Side-chain substitutions in a nanobody directed at a DP-EP family protein

An exposed stretch of β-strand bordered by acidic residues poses a mixed chemical problem: a binder must cover its nonpolar side chains while replacing the water around its backbone and carboxylates. The target, a DP-EP family protein from Gammaproteobacteria, presented such a site to a 122-residue nanobody. All structures and changes in binding were computed, and none was measured in the laboratory.

Target sequence: MNATNLNQGPVIEVMITLDTNQEPKVTYLQEGEVCTGNVVVTCGEDITYRLVNSAGYAFMGAGFLTPYDNIIDSVQVSADGQELILVDEDNVQGTTKFQLIFTNTTNSLLLLSPDPQVINKDIKPPKY

Starting nanobody sequence: QVQLQESGGGLVQAGGSLRLSCAASGNTISTYSMGWYRQAPGKEREFVAGISWNGRIDYADSVKGRFTISRDNAKNTVYLQMNSLKPEDTAVYYCAVSKYYSVRLDRYVDYWGQGTQVTVSS

The two are predicted to dock like this:
Amino acid sequence: MNATNLNQGPVIEVMITLDTNQEPKVTYLQEGEVCTGNVVVTCGEDITYRLVNSAGYAFMGAGFLTPYDNIIDSVQVSADGQELILVDEDNVQGTTKFQLIFTNTTNSLLLLSPDPQVINKDIKPPKY
Amino acid sequence: QVQLQESGGGLVQAGGSLRLSCAASGNTISTYSMGWYRQAPGKEREFVAGISWNGRIDYADSVKGRFTISRDNAKNTVYLQMNSLKPEDTAVYYCAVSKYYSVRLDRYVDYWGQGTQVTVSS
Repeated sequence: MNATNLNQGPVIEVMITLDTNQEPKVTYLQEGEVCTGNVVVTCGEDITYRLVNSAGYAFMGAGFLTPYDNIIDSVQVSADGQELILVDEDNVQGTTKFQLIFTNTTNSLLLLSPDPQVINKDIKPPKY
Repeated sequence: QVQLQESGGGLVQAGGSLRLSCAASGNTISTYSMGWYRQAPGKEREFVAGISWNGRIDYADSVKGRFTISRDNAKNTVYLQMNSLKPEDTAVYYCAVSKYYSVRLDRYVDYWGQGTQVTVSS
């Protein structure tokens, strides 16, 4: 088992709580601090989302507006639904938009996250 | 903590068949993705076949149509039926187990077996 992944990029914690209207609210944290959930990465870095203090929710996946732009190559979801990884295997630069998809484990309704963005930066210059 | 025990390797003539088994023991293994990698001398370890924790099956292109992966959840055992074997299939075969959806990327394999030798003679 590899405790440190050379492809490892940002780790974002995701907390789902109820607001004053009893509606789910998604909060992102990085290194203990609230953040927007948007990430900037270099090419080849994976992005890890980890559910914390979110009883009753699990990751189902991620939905992409432009899934074939090659900026994110695949999605890994852990068997317990508590981790989701956006996998980056190539040198494609750009910005892609996606939403995390959660399932409520009690009633199976799906919850969509706010629109996090991913920016891959190629360590090699783009070719024209 | 997961222990993996491969079996079923050996020497076989080209065109023959072998069935590999990998029994997993230890905590919390019944919901994991399982699969097989192989490493020939002088080559990188490569993905062969996987079955995800939700039952989806995936094969490397080089083995599609010849190899079949299956799983017996009651025994925590994954199998690789290898038919129409070629000398190019000669390798040490490794069982791979992951909590993540796919074992196709080796950086997401959590546990490796010790390997079993498969040798295909011409």

Residues were numbered sequentially along each chain, not by an antibody scheme. In the starting model, the binder's CDR3 loop and Trp53 of CDR2 lay against target residues Gln76 to Ala79 and nearby Ile85, with Asp46, Glu83 and Glu89 around them. Each step altered the binder and was compared with the reference, the best design up to that point, beginning with the starting sequence.

The first step, p.Tyr100Leu in CDR3, was annotated as probably a much worse binder. Tyr100 had rested against target Gln76, Ser78 and Ile85 and hydrogen bonded to Glu83, whereas the variant could not be placed reliably on the target. Leucine has neither the flat ring nor the hydroxyl, and this step could not distinguish the two losses. The substitution was discarded.

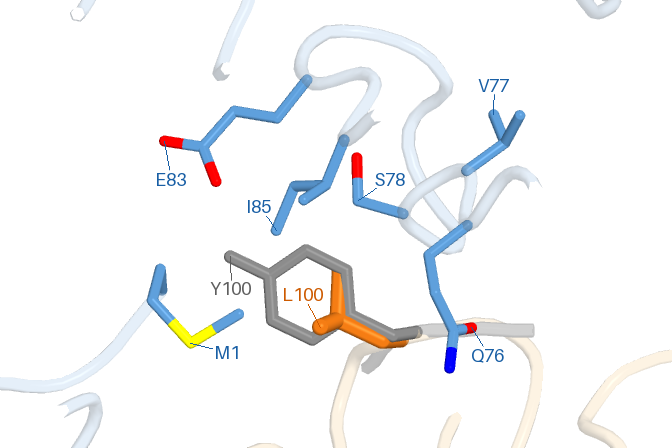
Binder p.Tyr100Leu near target Gln76, Ser78, Glu83 and Ile85, with the old side chain gray, the new one orange and target residues blue. Only one of the repeated predictions is pictured each time, with dashes for its possible hydrogen bonds; some don't hold up in repeat predictions, and the text doesn't count them.

Under p.Lys99Thr, interaction with the target was predicted to be strongly disfavoured. In CDR3, Lys99 had formed a backbone-to-backbone hydrogen bond with target Ala79 and a salt bridge with Glu83. No dependable complex emerged with threonine. It could in principle supply the same backbone bond, so its short, uncharged side chain was the likelier cause, and lysine was retained.

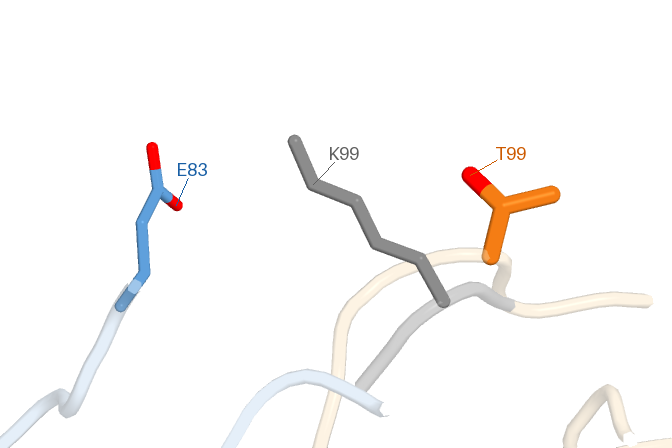
p.Lys99Thr, overlaid on the reference pose, beside target Glu83.

With p.Thr31Asp, p.Tyr100Leu and p.Val103Ile introduced together, predicted affinity fell. Thr31 in CDR1 had only grazed target Ala79, and Val103 in CDR3 had made no persistent contact. The binding position was again uncertain, consistent with the loss of Tyr100. The contacts did not explain why the decline was milder than with leucine alone, and none of the three was kept.

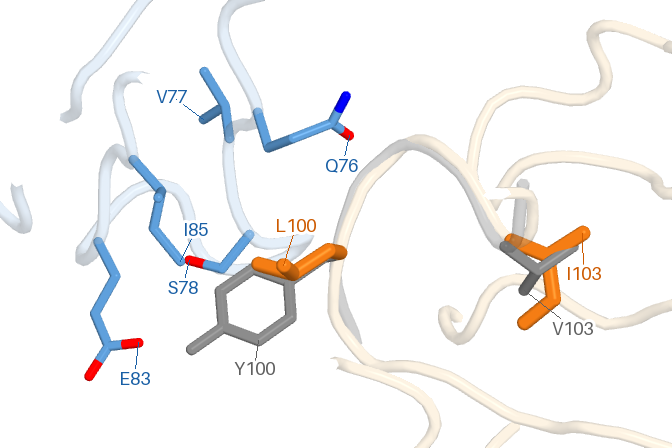
p.Tyr100Leu and p.Val103Ile, with target Gln76 to Ser78, Glu83 and Ile85.

In the variant combining p.Tyr100Ala and p.Arg107Met, the modelled association was far weaker than in the reference. Arg107 in CDR3 had lain against target Asn7 and formed a salt bridge with Asp46. Methionine removed that charge while alanine removed the ring at 100. Either could have accounted for the poorly defined complex, and the pair was dropped.

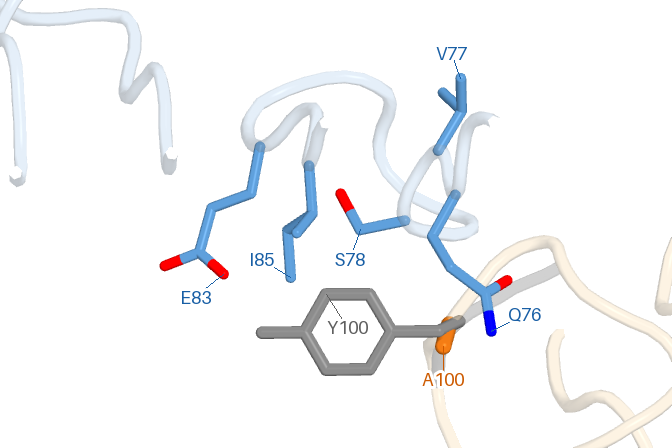
p.Tyr100Ala, overlaid on the reference pose, with target Gln76, Ser78, Glu83 and Ile85.

Carrying p.Ser102Gln, the computed complex appeared much less stable than the reference. Ser102 in CDR3 had hydrogen bonded to target Gln76 through its backbone, and the variant had no well-supported placement. Because that bond did not use the serine side chain, the contacts gave no direct explanation, although a longer residue might have disturbed the loop. Serine stayed.

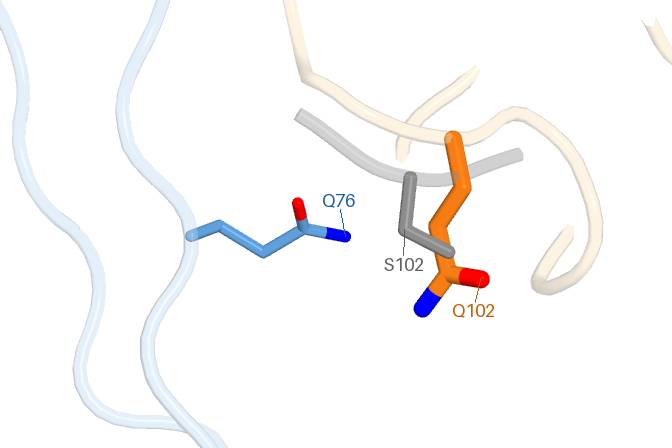
p.Ser102Gln beside target Gln76.

The combination of p.Tyr100Asn and p.Arg107Ile, set against the reference, was predicted to be much weaker. Asparagine offered hydrogen bonding but little surface to lay over target Ile85, and isoleucine could not pair with Asp46. The model gave no trustworthy arrangement from which to separate these effects, and both were rejected.

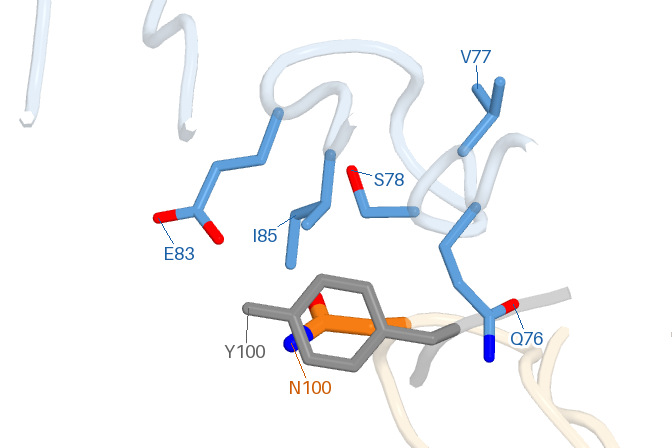
p.Tyr100Asn, overlaid on the reference pose, with target Gln76, Ser78, Glu83 and Ile85.

The pair p.Thr31Val and p.Arg107Tyr was classed as probably a far poorer binder. Its placement was unresolved, and it was not carried forward. Since Thr31 had scarcely reached target Ala79, the missing salt bridge to Asp46 was the more plausible cause, though it was not isolated. Tyrosine can donate a hydrogen bond to a carboxylate but cannot balance its charge.

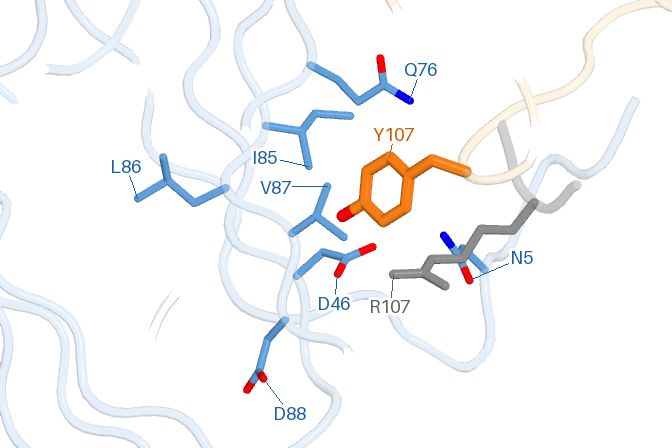
p.Arg107Tyr, overlaid on the reference pose, near target Asn5, Asp46 and Ile85 to Asp88.

Under p.Leu105Arg, binding was expected to be heavily disfavoured. Leu105 in CDR3 had rested on target Glu89, so a positive charge might have seemed complementary, yet no convincing complex resulted. The position possibly needed a largely nonpolar surface more than an ion pair, because arginine is costly to withdraw from water. The reference was unchanged.

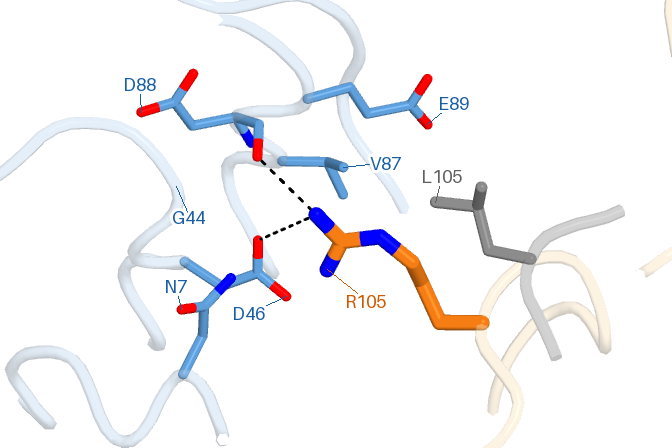
p.Leu105Arg near target Asn7, Asp46, Val87 and Glu89.

With p.Ser102Leu introduced, predicted affinity dropped sharply. The variant lacked a reliable pose in which to assess the backbone bond to target Gln76, and it was set aside. Polar glutamine and nonpolar leucine had now fared alike, suggesting that the loop depended on serine's small size or on its hydroxyl.

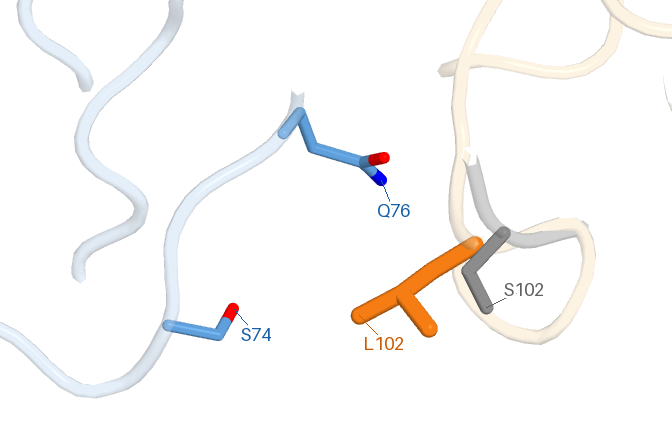
p.Ser102Leu beside target Ser74 and Gln76.

In the p.Tyr101Thr variant, the modelled association was stronger than in the reference. Tyr101 in CDR3 had engaged the target through its backbone, hydrogen bonding to Gln76 and to the backbone of Val77. Threonine preserved both bonds, packed against Gln76 and added a side-chain hydrogen bond to the Val77 backbone. Binder Leu105 also gained contact with target Val87, and binder Tyr108 with Asp46. A short, β-branched residue suits an extended backbone and holds its hydroxyl close to the neighbouring strand, which plausibly explained the gain. This variant became the reference.

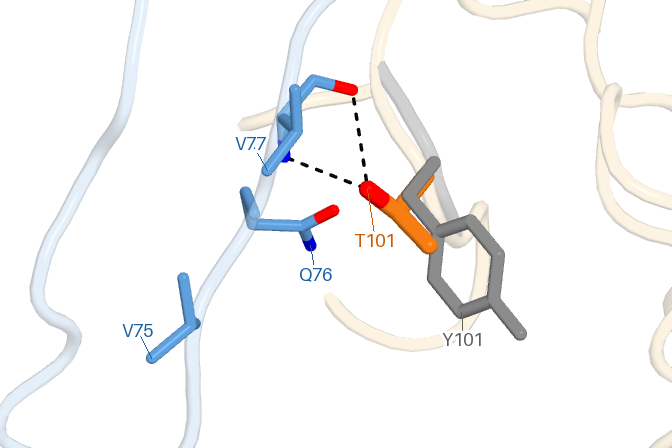
p.Tyr101Thr beside target Val75, Gln76 and Val77.

Carrying p.Trp53Tyr and p.Leu105Tyr, the complex was predicted to be more stable than the reference. Tyr53 reproduced the contacts of tryptophan, hydrogen bonding to the backbone of target Val77 and lying over Val77, Ser78 and Ala79. Tyr105 kept the leucine contacts with Val87 and Glu89 and extended to Ser74 and Gln76. That broader coverage offered a likely explanation, but neither substitution was tested alone. Both entered the reference.

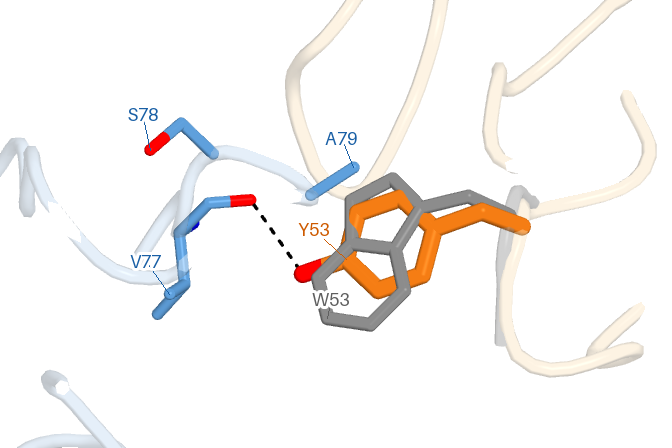
p.Trp53Tyr against target Val77, Ser78 and Ala79.

Relative to the reference, p.Tyr108Phe was predicted to be roughly equivalent. Tyr108 in CDR3 had hydrogen bonded to target Asp46 and packed against Asp46 and Ile85. Phenylalanine gave up Asp46 but contacted Gln76, Ile85 and Val87, while binder Tyr105 lost its contact with Gln76. The hydroxyl therefore seemed dispensable, perhaps because the new packing compensated. With no clear advantage to the change, tyrosine remained.

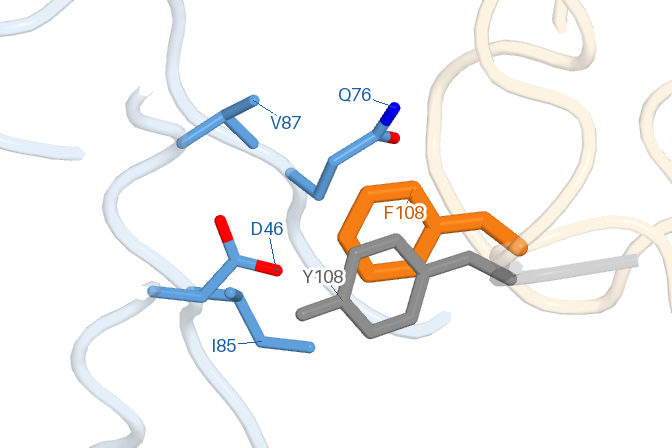
p.Tyr108Phe among target Asp46, Gln76, Ile85 and Val87.

The set p.Tyr100Arg, p.Thr101Lys and p.Arg107Leu was annotated as probably a much worse binder. It removed the ring over target Ile85, the threonine hydroxyl bonded to the Val77 backbone, and the salt bridges that Arg107 by then made with both Asp46 and Glu89. No credible pose remained, and the set was discarded. Positive charge placed elsewhere in the loop apparently did not replace these specific contacts.

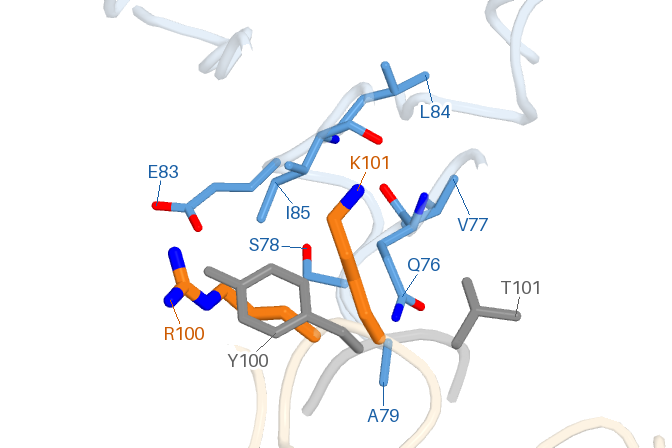
p.Thr101Lys and p.Tyr100Arg, overlaid on the reference pose, with target Gln76 to Ala79 and Glu83 to Ile85.

Under p.Tyr53Ile, p.Lys99Leu and p.Tyr105Phe together, interaction was predicted to be strongly disfavoured. Isoleucine could not supply the side-chain hydrogen bond to the backbone of target Val77, nor leucine the salt bridge to Glu83, although phenylalanine retained the ring at 105. The complex was ill defined and the trio was dropped. The result agreed with the earlier sensitivity of Lys99 without singling it out.

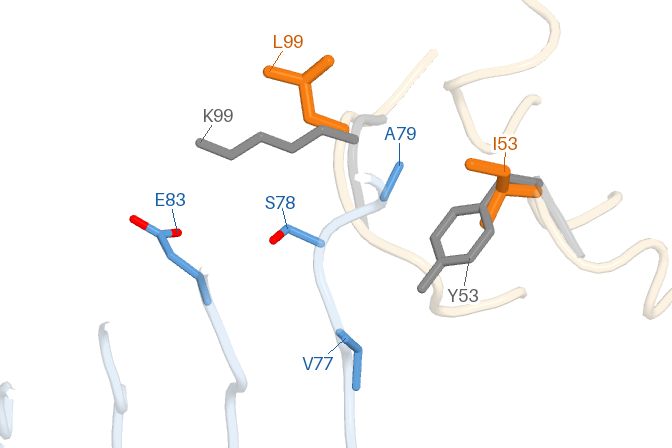
p.Lys99Leu and p.Tyr53Ile, overlaid on the reference pose, with target Val77 to Ala79 and Glu83.

With p.Tyr100Arg, p.Thr101Val and p.Ser102Arg introduced, computed affinity fell steeply. These consecutive residues had lain along target Gln76 to Ser78, and the variant found no dependable position there. Valine kept the shape of threonine without its hydroxyl, but the loss of the ring at 100 and the enlargement at 102 could each have sufficed. None was retained.

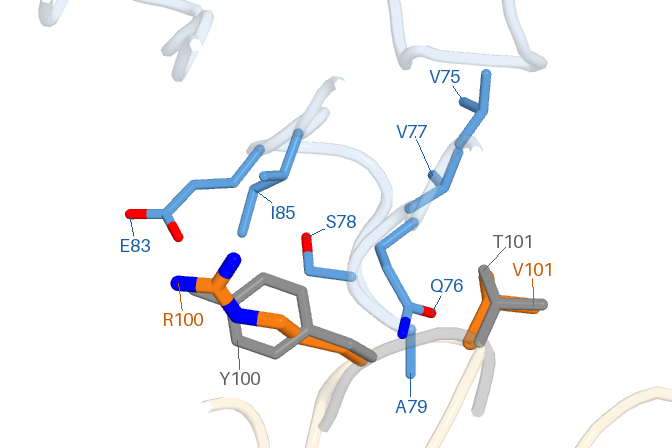
p.Tyr100Arg and p.Thr101Val, overlaid on the reference pose, with target Val75 to Ala79, Glu83 and Ile85.

In the variant bearing p.Thr31Ser, p.Tyr100Phe and p.Tyr111Gln, the predicted association was stronger than in the reference. Phe100 lost the hydrogen bond to target Glu83 but kept contact with Gln76, Ser78 and Ile85 and also packed against Val77 and Glu83. Ser31 still only brushed Ala79, and neither residue at 111 in CDR3 made lasting contact. The gain could not be assigned to one substitution, but it suggested that the ring at 100 mattered more than the hydroxyl. All three joined the reference.

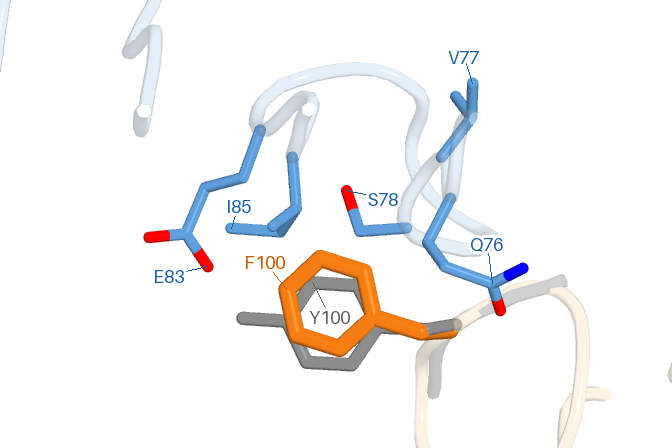
p.Tyr100Phe against target Gln76 to Ser78, Glu83 and Ile85.

Carrying p.Tyr53Glu and p.Tyr108Ser, the modelled complex appeared far less stable than the reference. Tyr53 had bonded to the backbone of target Val77 and covered Ser78 and Ala79, while Tyr108 had spanned Asp46 and Ile85. The variant lost both rings, brought a negative charge toward an acidic surface and could not be positioned with confidence. Any of these changes might have contributed, and the pair was rejected.

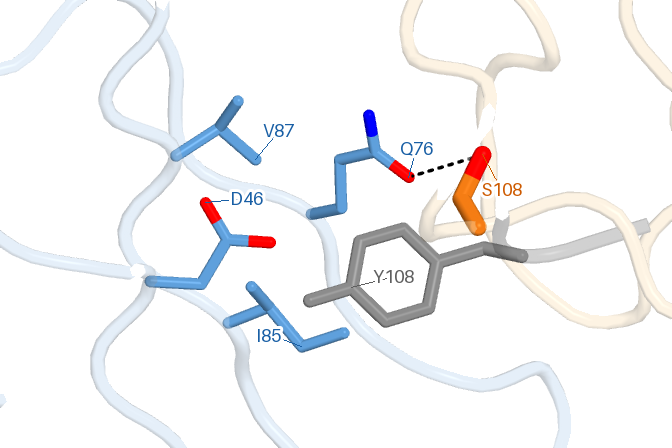
p.Tyr108Ser near target Asp46, Gln76, Ile85 and Val87.

Compared with the reference, p.Tyr108Val was predicted to be much weaker. Valine lost the hydrogen bond and packing with target Asp46 and only skimmed Gln76 and Ile85. Binder Thr101 gained a backbone hydrogen bond to Gln76, but binder Tyr105 lost a hydrogen bond it had by then formed with Ser74. As phenylalanine had been tolerated, the position seemed to need the reach of a ring, and valine was not adopted.

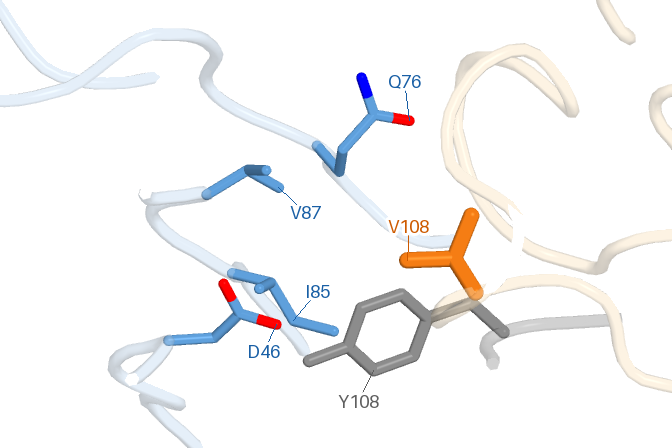
p.Tyr108Val among target Asp46, Gln76, Ile85 and Val87.

The best design overall combined p.Thr31Ser, p.Trp53Tyr, p.Tyr100Phe, p.Tyr101Thr, p.Leu105Tyr and p.Tyr111Gln. It was predicted to bind far better than the starting nanobody, and its interface was modelled with confidence.

Final nanobody sequence: QVQLQESGGGLVQAGGSLRLSCAASGNTISSYSMGWYRQAPGKEREFVAGISYNGRIDYADSVKGRFTISRDNAKNTVYLQMNSLKPEDTAVYYCAVSKFTSVRYDRYVDQWGQGTQVTVSS

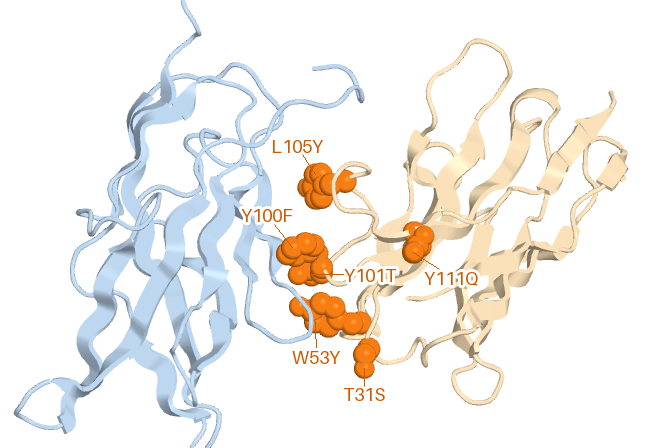
The whole final complex, with the target pale blue, the binder pale orange and side chains differing from the start as orange spheres.

The predictions favoured a binder whose residues 99 to 102 followed the target strand from Ala79 back to Gln76, with lysine at 99 pairing with Glu83, an aromatic ring at 100 covering Ser78 and Ile85, threonine at 101 bonding to the Val77 backbone, and serine at 102. Around this core they favoured a ring at 108 over Ile85, with or without a hydroxyl. With less direct evidence, they supported arginine at 107 facing Asp46 and Glu89, tyrosine at 105 spanning Ser74 to Glu89, and a hydrogen-bonding aromatic residue at 53. They weighed against aliphatic replacements for the rings at 100 and 108, larger side chains at 102, removal of the charges at 99 and 107, and arginine at 105, despite the acidity of the site.